The target was the HTH deoR-type domain-containing protein from Brochothrix, whose family is best known for DNA-binding transcriptional regulators. The binder was a 67-residue miniprotein of three helices. Every change in binding described below reflects how favourably a structure prediction model rated each variant's interface; the structures, too, were computed, and nothing was measured.

Target sequence: MKASRIIAIEKYIHTHGSVSLDELCDVFKVSKNTIRRDVDIILKKGTITKVYGGVQALETNPLKPYTERDVVAAADKDKIAALAAQHIEPGDFVYIDSGTTTRHLIDYLDADIACTVLTNNLDIMNACADRSNITLHTIGNTFKQATRSFVGINLGDTIQHYNITKAFMAATAVSLTAGVTNSDLLEYDIKKNIVAVANEVLLLADATKFDKATLLTYAPLSAIDTVITSASIPRSYLAYFEAQSIAVEQVQD

Starting binder sequence: MEEEKEEFIRKMEKILENYPDLSEEEFEAVLKVLLNDQFWPGDDEDLKKVYDELYEEMMKRYRERHQ

Folding the sequences together gives this model.
């Protein structure tokens, strides 16, 4: 019963985001000393943190609180993917990156366009599998459930032999100073090598990705040829892209 | 080098003209990235002088436009 109470308290904190110890005492009908002991156990798990007046859930899962911005970003992802698909021409050898925007790209590809697709993403492989107009190549060895992608060590040697005409790249975050960033070391390695060899690099990023940086820079912004993005992104990024003759394609709201 | 510097200044003037609503912090960030793209000095003292000269000149022009 103590273990089930601790699990319920943890779930309650994650449901409400931030709660006081007094609230936990009231909800679970236990003493303050009991709540402190239970919370200490949860704190050691690393799923919550102490804040002024209580505890707060840590985001240890990519599931994010639903917001109006997240709804707009989801609609943008489909529009960005549709616009990106128009860049694929007959005979192209394209890399399609693992990412929440890029994974829908094949859904918008015209069935009359004969092309070759290289990808490490399971969902993109599945989208290609029944398309007679697509020759599918895959890369990576070890499956990562969280990203639904295949990764490996030293894939750079394999990647450098491909004559990629266009690479459709995703990002965790895009920073003016840090560039195009990613948070996973093995995903980073693939992305870095693809950008180094591709003839044309197209970045697909909705507005929520801008003005942030994560652990690893896989490309400077100057390595990007075209950005396909939301209707509104920070003006400093538009200024930079214009100065570097980087094409910007903004979807309609 | 003088042609490259003049081209860079013209590029930055176009930003000032087309994006007059950039804050000082935003303009400085764009300026630094563009300087790093083209004139990153590393250990080269001559490139460091070029970088610093262009930085000071463009920040001066920004401030003059926003008085």
């Amino acid at each position: 019963m103590k273990a089930s109470r601790i699990i319920a308290i943890e779930k309650y904190i994650h449901t409400h985001g931030s709660v006081s110890l007094d609230e936990l005492c009231d909800v679970f009908k236990v003493s303050k000393n009991t709540i402190r002991r239970d919370v200490d156990i949860i704190l050691k798990k690393g799923t919550i943190t102490k804040v002024y007046g209580g505890v707060q859930a840590l985001e240890t899962n990519p599931l994010k609180p639903y917001t109006e911005r997240d709804v707009v970003a989801a609609a943008d992802k489909d529009k960005i993917a549709a616009l990106a698909a128009q860049h694929i021409e007959p005979g192209d050898f394209v890399y399609i990156d693992s990412g929440t925007t890029t994974r829908h790209l094949i859904d918008y590809l015209d069935a009359d366009i004969a092309c070759t697709v290289l990808t490490n993403n399971l969902d993109i492989m599945n989208a290609c599998a029944d398309r007679s107009n697509i020759t599918l190549h895959t890369i990576g060895n070890t499956f990562k459930q969280a990203t639904r992608s295949f990764v490996g060590i030293n894939l750079g040697d394999t990647i450098q032999h491909y004559n990629i005409t266009k690479a459709f790249m995703a990002a965790t975050a895009v920073s003016l100073t840090a560039g195009v960033t990613n948070s996973d070391l093995l995903e980073y390695d693939i992305k870095k090598n693809i950008v180094a060899v591709a003839n044309e690099v197209l970045l697909l990023a909705d507005a929520t990705k801008f003005d942030k940086a994560t652990l690893l820079t896989y490309a400077p912004l100057s390595a990007i040829d075209t950005v396909i993005t939301s209707a509104s992104i920070p003006r400093s990024y538009l200024a930079y892209f214009e100065a570097q003759s980087i094409a910007v394609e903004q979807v309609q709201d | 080098m003088e042609e490259e510097k003049e081209e860079f200044i013209r590029k930055m003037e176009k930003i000032l003209e087309n994006y007059p609503d950039l804050s000082e912090e935003e303009f400085e960030a764009v300026l630094k990235v563009l300087l790093n793209d083209q004139f990153w000095p590393g250990d080269d003292e001559d490139l460091k002088k070029v970088y610093d000269e262009l930085y000071e000149e463009m920040m001066k022009r920004y401030r003059e436009r926003h008085q």

In the starting model, the binder lay against a helical stretch near the target's C-terminal end, from Arg235 to Gln244, with Leu176 and Thr177 at the edge of the contact. Helix 1 of the binder placed Lys11 and Ile15 against target Ala243, and Asn18 hydrogen-bonded to Glu242. In the loop that followed, Tyr19 packed on Leu238, Ala239 and Glu242 and hydrogen-bonded to Glu242 and to the backbone of Leu238, while Asp21 formed a salt bridge with Arg235 and Leu22 packed on Arg235 and Ser236. Helix 2 supplied Val30, Val33 and Leu34, gathered around target Tyr240, and Asp37, which hydrogen-bonded to Tyr240 and Gln244. Helix 3 stood away from the interface.

## Round 1: p.Asp21Glu + p.Val33Ala

The first mutation lengthened the acidic loop residue that packed on and paired with target Arg235. The second trimmed a helix 2 valine that packed on Leu176, Thr177 and Tyr240. In terms of binding the target, p.Asp21Glu + p.Val33Ala presumably made the binder superior to the starting design, and both mutations were carried into the parent sequence. Glu21 still packed on Arg235, now with a hydrogen bond from its own backbone in place of the salt bridge, and Ala33 kept Leu176 and Tyr240 but lost Thr177. These contacts do not explain the gain, nor can it be assigned to either mutation.

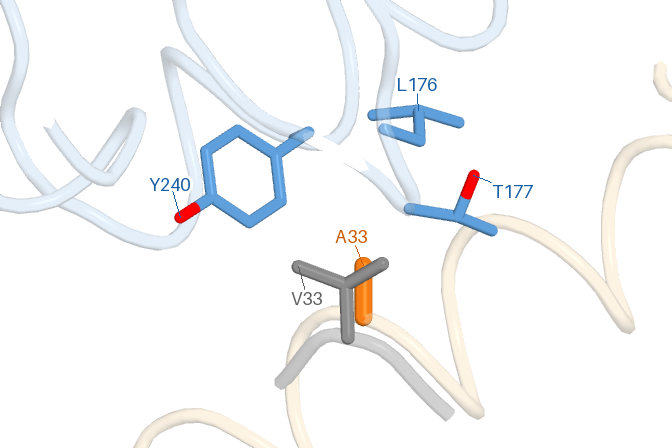
Close-up of p.Val33Ala, with the old side chain in gray, the new one in orange and target residues Leu176, Thr177 and Tyr240 in blue. Here and below, any dashes link polar atoms that lie close in one sampled model; the text counts only contacts that most of the models share.

## Round 2: p.Lys11Val + p.Leu34Trp

Lys11, on helix 1, packed on target Ala243. Leu34, on helix 2, packed on Tyr240, Ala243 and Gln244. Against the parent sequence, p.Lys11Val + p.Leu34Trp was predicted to leave a much poorer binder, so neither mutation was kept. The model no longer placed the binder reliably, and no new contacts can be described. Tryptophan is far bulkier than leucine and may not have fitted among those three residues, although the loss of Lys11 could have contributed.

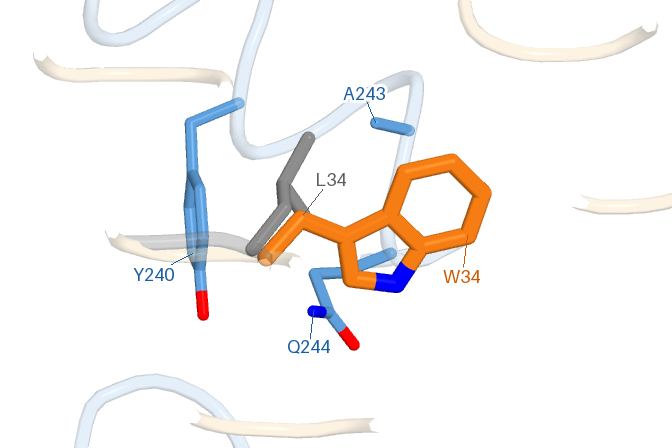
Close-up of p.Leu34Trp, with target residues Tyr240, Ala243 and Gln244.

## Round 3: p.Asn18Arg + p.Pro41Gly

Asn18, on helix 1, hydrogen-bonded to target Glu242. Pro41, in the loop after helix 2, had no steady contact with the target. Should the binder carry p.Asn18Arg + p.Pro41Gly, its affinity for the target was predicted to hold steady, and the parent sequence stood. Arg18 packed on Glu242 and formed a salt bridge with it, as opposite charges would allow, and Ile15 also came to pack on Ala239. Gly41 remained clear of the target. The added charge pairing apparently brought no net benefit here.

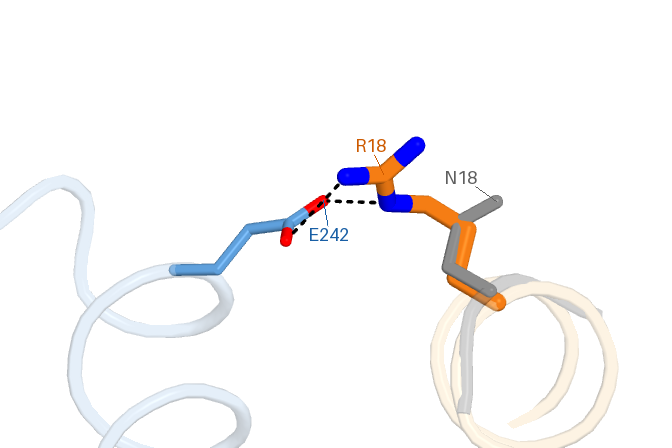
Close-up of p.Asn18Arg, with target residue Glu242.

## Round 4: p.Lys14Asn + p.Glu26Leu + p.Leu34Phe

Lys14, on helix 1, made no steady contact. Glu26, on helix 2, formed a salt bridge with target Arg235, and Leu34 packed on Tyr240, Ala243 and Gln244. In terms of binding the target, the triple variant was presumably far inferior to the parent sequence, which was retained. Its placement was too uncertain for contacts to be read. Leucine cannot pair with the charge on Arg235, which is one plausible cause, but the larger ring at position 34 changed in the same round.

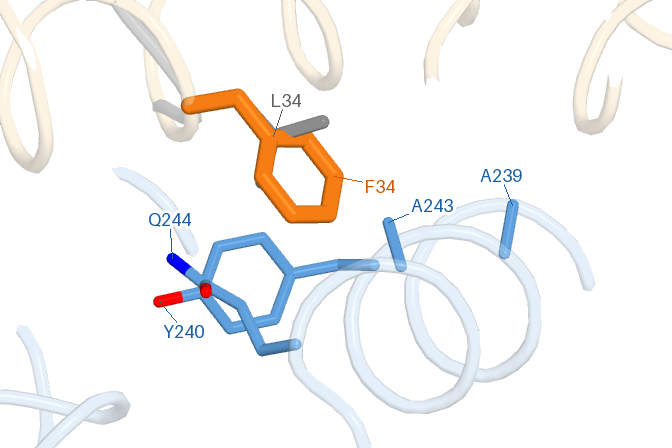
Close-up of p.Leu34Phe, the variant laid onto the earlier design's pose, with target residues Ala239, Tyr240, Ala243 and Gln244.

## Round 5: p.Glu13Gln + p.Leu47Lys + p.Lys60Ala

None of the three original residues had a steady contact with the target: Glu13 sat on helix 1, and Leu47 and Lys60 on helix 3. Against the parent sequence, p.Glu13Gln + p.Leu47Lys + p.Lys60Ala was predicted to leave an essentially unchanged binder, and the mutations were not carried forward. The new residues stayed away from the target as well, which fits the flat result.

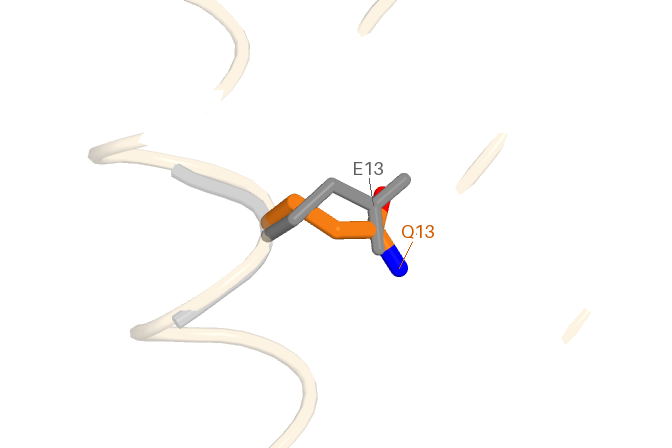
Close-up of p.Glu13Gln, where no target residue lies close enough to be drawn.

## Round 6: p.Ile15Phe + p.Tyr19Met + p.Leu22Glu

This round changed three contact residues. Ile15 packed on target Ala243; Tyr19 packed on Leu238, Ala239 and Glu242 and hydrogen-bonded to Glu242; Leu22 packed on Arg235 and Ser236. Should the binder carry all three mutations, its affinity for the target was expected to fall sharply, and the parent sequence stayed in place. The model gave no trustworthy arrangement of the new side chains. Methionine lacks the hydroxyl of tyrosine and so could not have replaced its hydrogen bond, but the three effects cannot be separated.

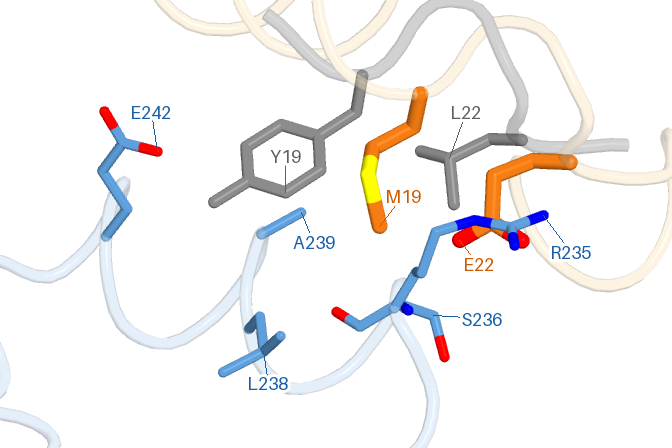
Close-up of p.Tyr19Met and p.Leu22Glu, with target residues Arg235, Ser236, Leu238, Ala239 and Glu242.

## Round 7: p.Ile15Val + p.Asn18Arg

The arginine at position 18 returned, now beside a slightly smaller residue at position 15. Ile15 had packed on target Ala243, and Asn18 had hydrogen-bonded to Glu242. In terms of binding the target, p.Ile15Val + p.Asn18Arg presumably made the binder on par with the parent sequence, which did not change. Val15 made only light contact with Ala239 and Ala243, while Arg18 again packed on and paired with Glu242. The lighter contact of the smaller valine may have offset the added charge pairing.

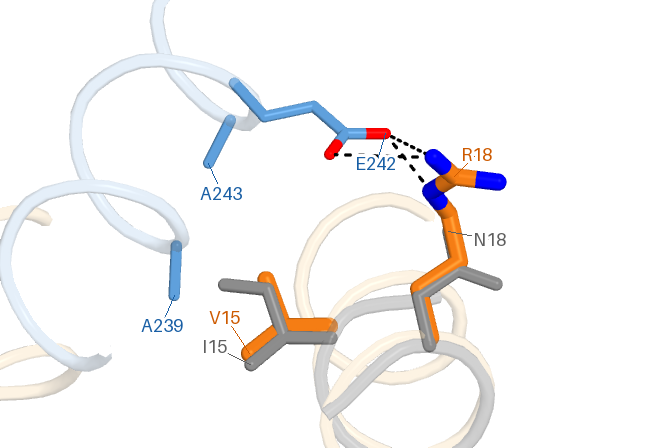
Close-up of p.Ile15Val and p.Asn18Arg, with target residues Ala239, Glu242 and Ala243.

## Round 8: p.Val30Phe + p.Leu34Tyr

Both mutations put aromatic rings on the helix 2 face. Val30 packed on target Ser236 and Tyr240, and Leu34 on Tyr240, Ala243 and Gln244. Against the parent sequence, p.Val30Phe + p.Leu34Tyr was predicted to leave a much poorer binder, and it was set aside. Phe30 reached more of the target, adding Ala239 and Ala243, but Tyr34 lost Tyr240, Leu22 lost Ser236 and the whole binder shifted. The extra bulk probably could not be absorbed without moving the helix.

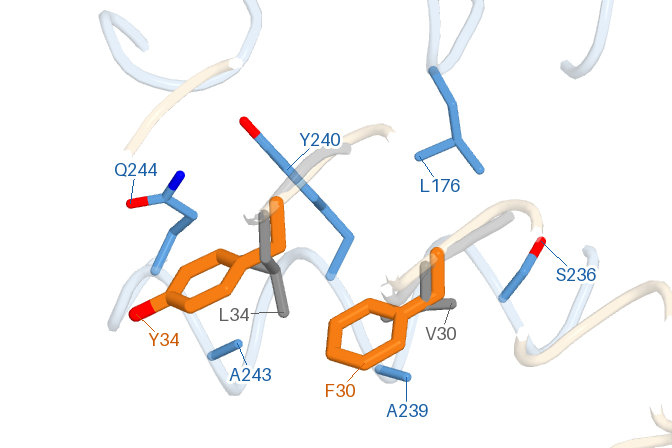
Close-up of p.Val30Phe and p.Leu34Tyr, the old binder laid onto the new pose, with target residues Leu176, Ser236, Ala239, Tyr240, Ala243 and Gln244.

## Round 9: p.Ile15Val + p.Asn18Arg + p.Trp40Gly

The pair from round 7 was joined by a mutation near the end of helix 2, where Trp40 had no steady contact with the target. Ile15 still packed on Ala243, and Asn18 still hydrogen-bonded to Glu242. Should the binder carry all three mutations, its affinity for the target was predicted to rise, and all three entered the parent sequence. Val15 and Arg18 behaved as in round 7, Gly40 touched nothing on the target, and Glu26 now also packed on Arg235. Since the pair alone had been neutral, the comparison points to p.Trp40Gly, though its contacts do not show why.

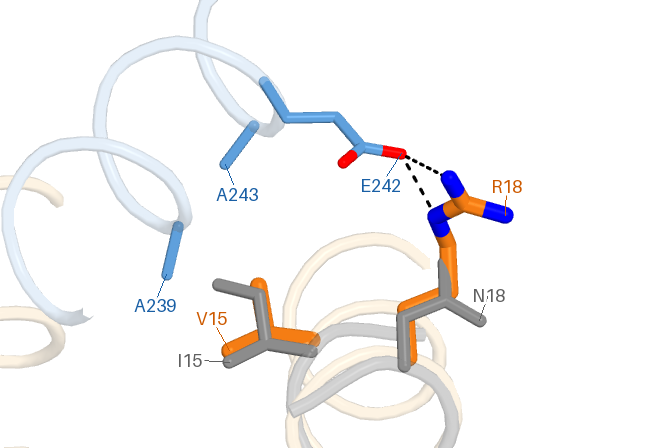
Close-up of p.Ile15Val and p.Asn18Arg, with target residues Ala239, Glu242 and Ala243.

## Round 10: p.Leu22Tyr + p.Asp37His

Leu22, in the loop, packed on target Arg235 and Ser236. Asp37, on helix 2, packed on Tyr240 and hydrogen-bonded to Tyr240 and Gln244. In terms of binding the target, p.Leu22Tyr + p.Asp37His presumably made the binder far inferior to the parent sequence, which was kept. The interface could not be modelled with confidence. Histidine lacks the negative charge of aspartate and tyrosine is larger than leucine; either change may have been at fault.

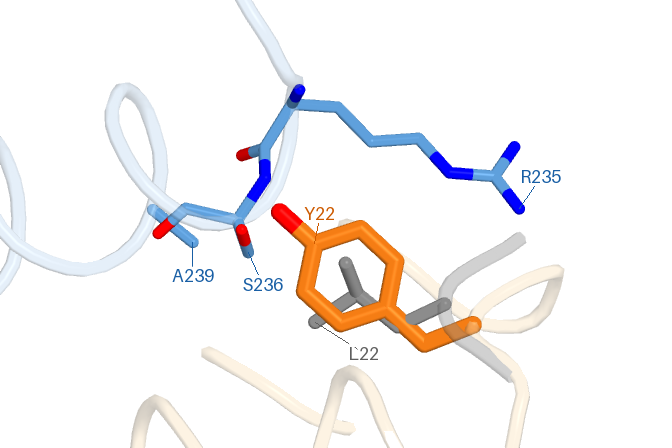
Close-up of p.Leu22Tyr, with target residues Arg235, Ser236 and Ala239.

## Round 11: p.Leu22Asp + p.Val30Trp

Leu22 packed on target Arg235 and Ser236, and Val30 on Ser236 and Tyr240. Against the parent sequence, p.Leu22Asp + p.Val30Trp was predicted to leave a much poorer binder, and nothing was carried forward. Again the model settled on no dependable interface. Aspartate gives up the nonpolar surface of leucine and tryptophan greatly enlarges position 30, so both are plausible causes.

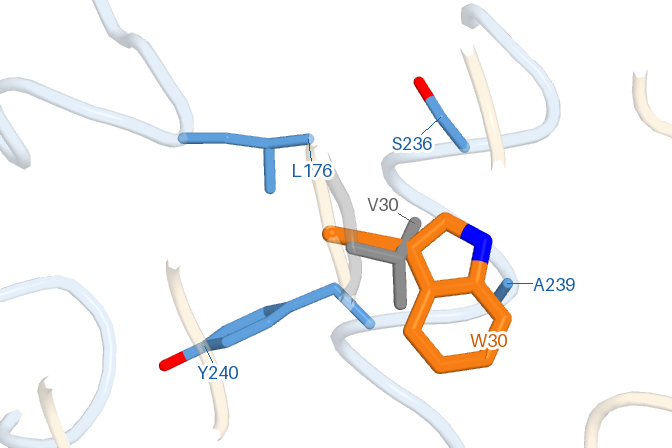
Close-up of p.Val30Trp, the variant laid onto the earlier design's pose, with target residues Leu176, Ser236, Ala239 and Tyr240.

## Round 12: p.Tyr19His + p.Glu45Pro

Tyr19 packed on target Leu238, Ala239 and Glu242 and hydrogen-bonded to Glu242. Glu45, on helix 3, had no steady contact. Should the binder carry p.Tyr19His + p.Glu45Pro, its affinity for the target was expected to hold steady, and the parent sequence remained. His19 kept the hydrogen bond to Glu242 but packed only on Ala239, and Arg18 no longer packed on Glu242. Histidine is also aromatic and can hydrogen-bond, which may be why the swap was tolerated.

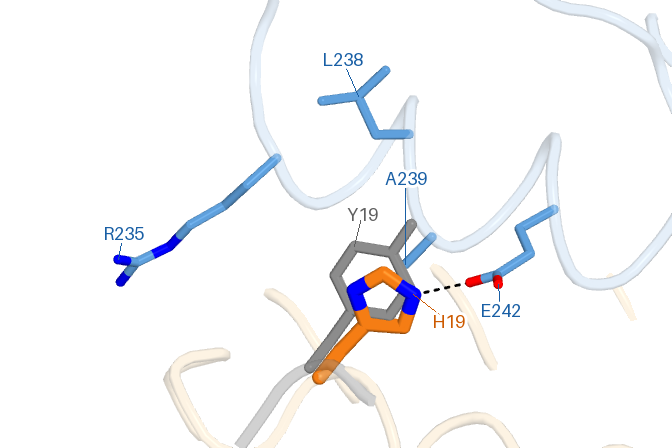
Close-up of p.Tyr19His, with target residues Arg235, Leu238, Ala239 and Glu242.

## Round 13: p.Lys14Arg + p.Glu45Pro + p.Glu64Arg

Lys14, on helix 1, and Glu45 and Glu64, on helix 3, all lacked steady contacts with the target. In terms of binding the target, these mutations presumably made the binder on par with the parent sequence, which was left as it was. None of the replacements gained a steady contact, so a neutral result is unsurprising.

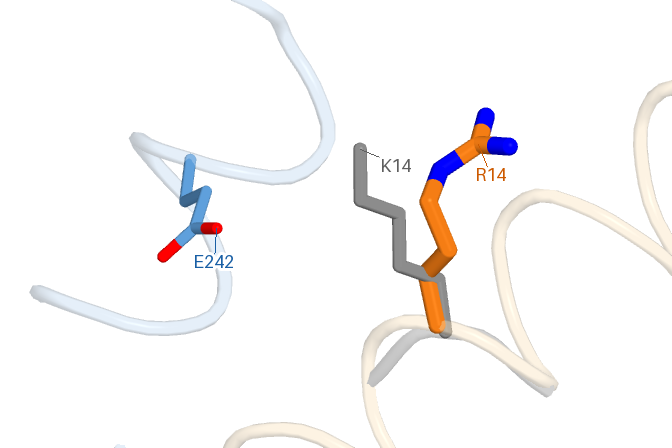
Close-up of p.Lys14Arg, with target residue Glu242.

## Round 14: p.Lys11Tyr + p.Arg18His + p.Glu21Asp

Lys11 packed on target Ala243, Arg18 packed on and paired with Glu242, and Glu21 packed on Arg235 and hydrogen-bonded to it through its backbone. Against the parent sequence, this variant was predicted to leave a much poorer binder, and it was not adopted. Tyr11 only grazed Ala243, His18 kept a hydrogen bond and packing but no salt bridge, and Asp21 kept only the backbone hydrogen bond. Glu26 also stopped packing on Arg235. Several contacts had weakened together, perhaps partly because histidine carries less positive charge than arginine.

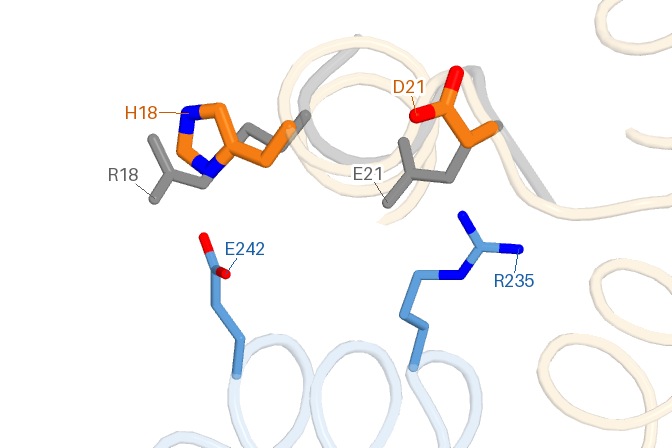
Close-up of p.Arg18His and p.Glu21Asp, with target residues Arg235 and Glu242.

## Round 15: p.Ala33Gln + p.Asp37Ala

Ala33 packed on target Leu176 and Tyr240, one helical turn before Asp37, which packed on Tyr240 and hydrogen-bonded to Tyr240 and Gln244. Should the binder carry p.Ala33Gln + p.Asp37Ala, its affinity for the target was predicted to fall steeply, and the parent sequence was retained. Gln33 gained Thr177, but Ala37 made only slight contact with Gln244. Alanine's side chain cannot hydrogen-bond, a likely part of the loss.

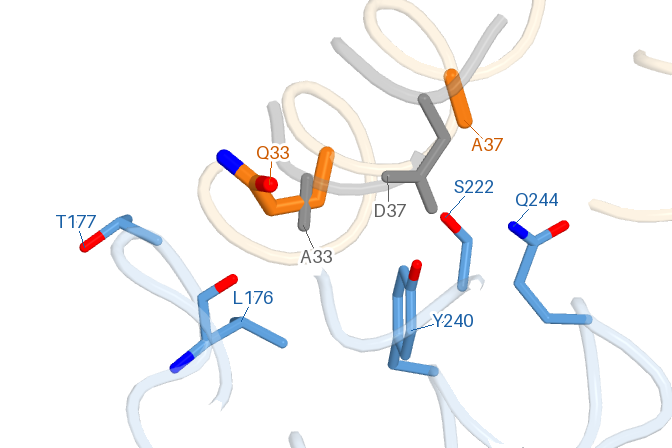
Close-up of p.Ala33Gln and p.Asp37Ala, with target residues Leu176, Thr177, Ser222, Tyr240 and Gln244.

## Round 16: p.Leu22Gln + p.Asp37Asn

Leu22 packed on target Arg235 and Ser236, and Asp37 held Tyr240 and Gln244. In terms of binding the target, p.Leu22Gln + p.Asp37Asn presumably made the binder far inferior to the parent sequence, which carried on unaltered. Gln22 had only a faint contact with Arg235, and Asn37 hydrogen-bonded to Ser222 instead of its former partners. Asparagine is close to aspartate in size but uncharged, so the missing charge may matter, alongside the poorer packing at position 22.

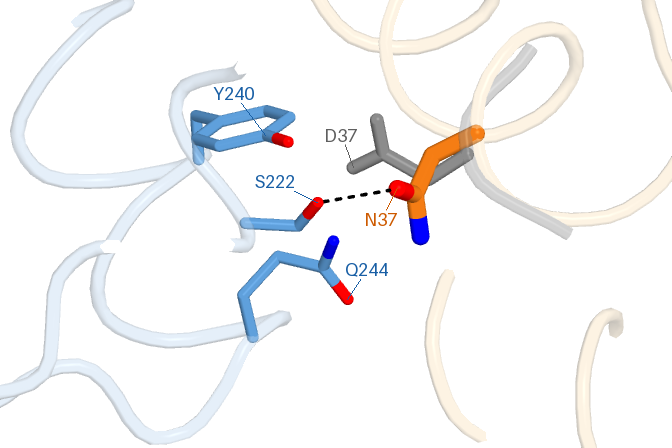
Close-up of p.Asp37Asn, with target residues Ser222, Tyr240 and Gln244.

## Round 17: p.Ser23Ile + p.Asp37Glu

Ser23, in the loop, had a marginal contact with target Arg235, while Asp37 made its usual contacts with Tyr240 and Gln244. Against the parent sequence, p.Ser23Ile + p.Asp37Glu was predicted to leave a much poorer binder, and both mutations were dropped. The model offered no reliable view of the new contacts. Glutamate keeps the charge but is longer, so side-chain length may matter at position 37; the isoleucine could equally be responsible.

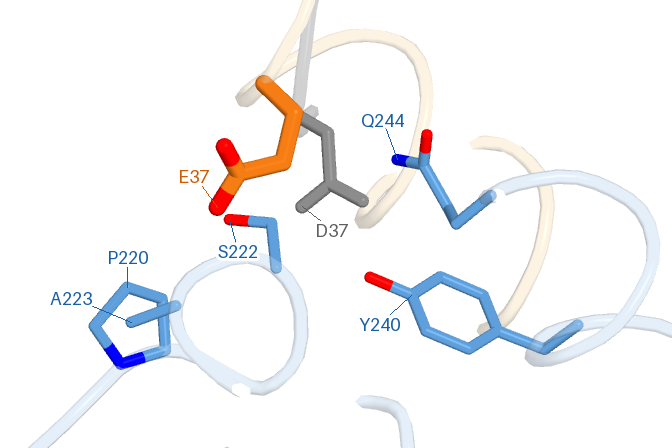
Close-up of p.Asp37Glu, the variant laid onto the earlier design's pose, with target residues Pro220, Ser222, Ala223, Tyr240 and Gln244.

## Round 18: p.Glu26Lys + p.Asp37His

Glu26 packed on target Arg235 and formed a salt bridge with it, and Asp37 bound Tyr240 and Gln244. Should the binder carry p.Glu26Lys + p.Asp37His, its affinity for the target was expected to fall heavily, and the parent sequence was unchanged. Lys26 made only marginal contact with Asp211 and Ser236, and His37 turned to Ser222 and Gln244, losing Tyr240. Glu21 formed a salt bridge with Arg235 but gave up its backbone hydrogen bond. A positive lysine is poorly suited to a site beside Arg235, which probably contributed.

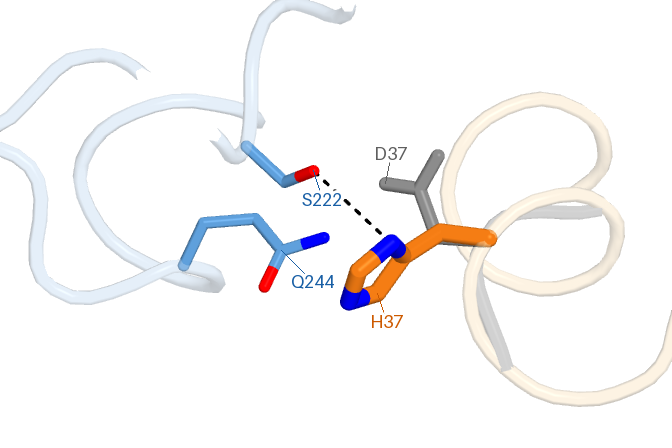
Close-up of p.Asp37His, the old binder laid onto the new pose, with target residues Ser222 and Gln244.

## The final design

The best design was the parent sequence established in round 9. It differed from the start by p.Ile15Val, p.Asn18Arg, p.Asp21Glu, p.Val33Ala and p.Trp40Gly, and was predicted to bind far better than the starting design.

Final binder sequence: MEEEKEEFIRKMEKVLERYPELSEEEFEAVLKALLNDQFGPGDDEDLKKVYDELYEEMMKRYRERHQ

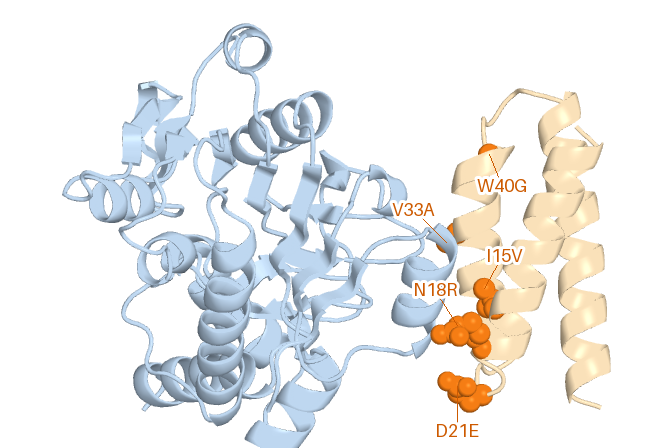
The whole final complex, with the target in pale blue, the binder in pale orange and the side chains that differ from the start as orange spheres.

## What this target wants from a binder

The predictions favored a compact, nonpolar helix 2 face against target Tyr240, flanked by acidic residues. Leucine at position 34 and valine at position 30 served best; every larger aromatic tried there accompanied a large predicted loss, though always with another mutation. Position 33 accepted alanine. Aspartate at position 37 seemed the most exacting choice: alanine, asparagine, glutamate and histidine all appeared in much poorer variants, but never alone.

Around target Arg235, the predictions favored an acid at positions 21 and 26 and leucine at position 22. Polar, acidic or tyrosine replacements of Leu22 all coincided with large losses, again in combinations. Near target Glu242, position 18 accepted asparagine or arginine, and position 19 accepted tyrosine or histidine, both able to hydrogen-bond. Lysine was the safest choice at position 11, and valine sufficed at position 15.

Away from the interface, the changes tried on helix 3 were neutral, while glycine at position 40 appeared helpful for reasons the contacts did not reveal. The main things to avoid were added bulk at positions 30 and 34, loss of the nonpolar side chain at position 22, and positive charge facing Arg235.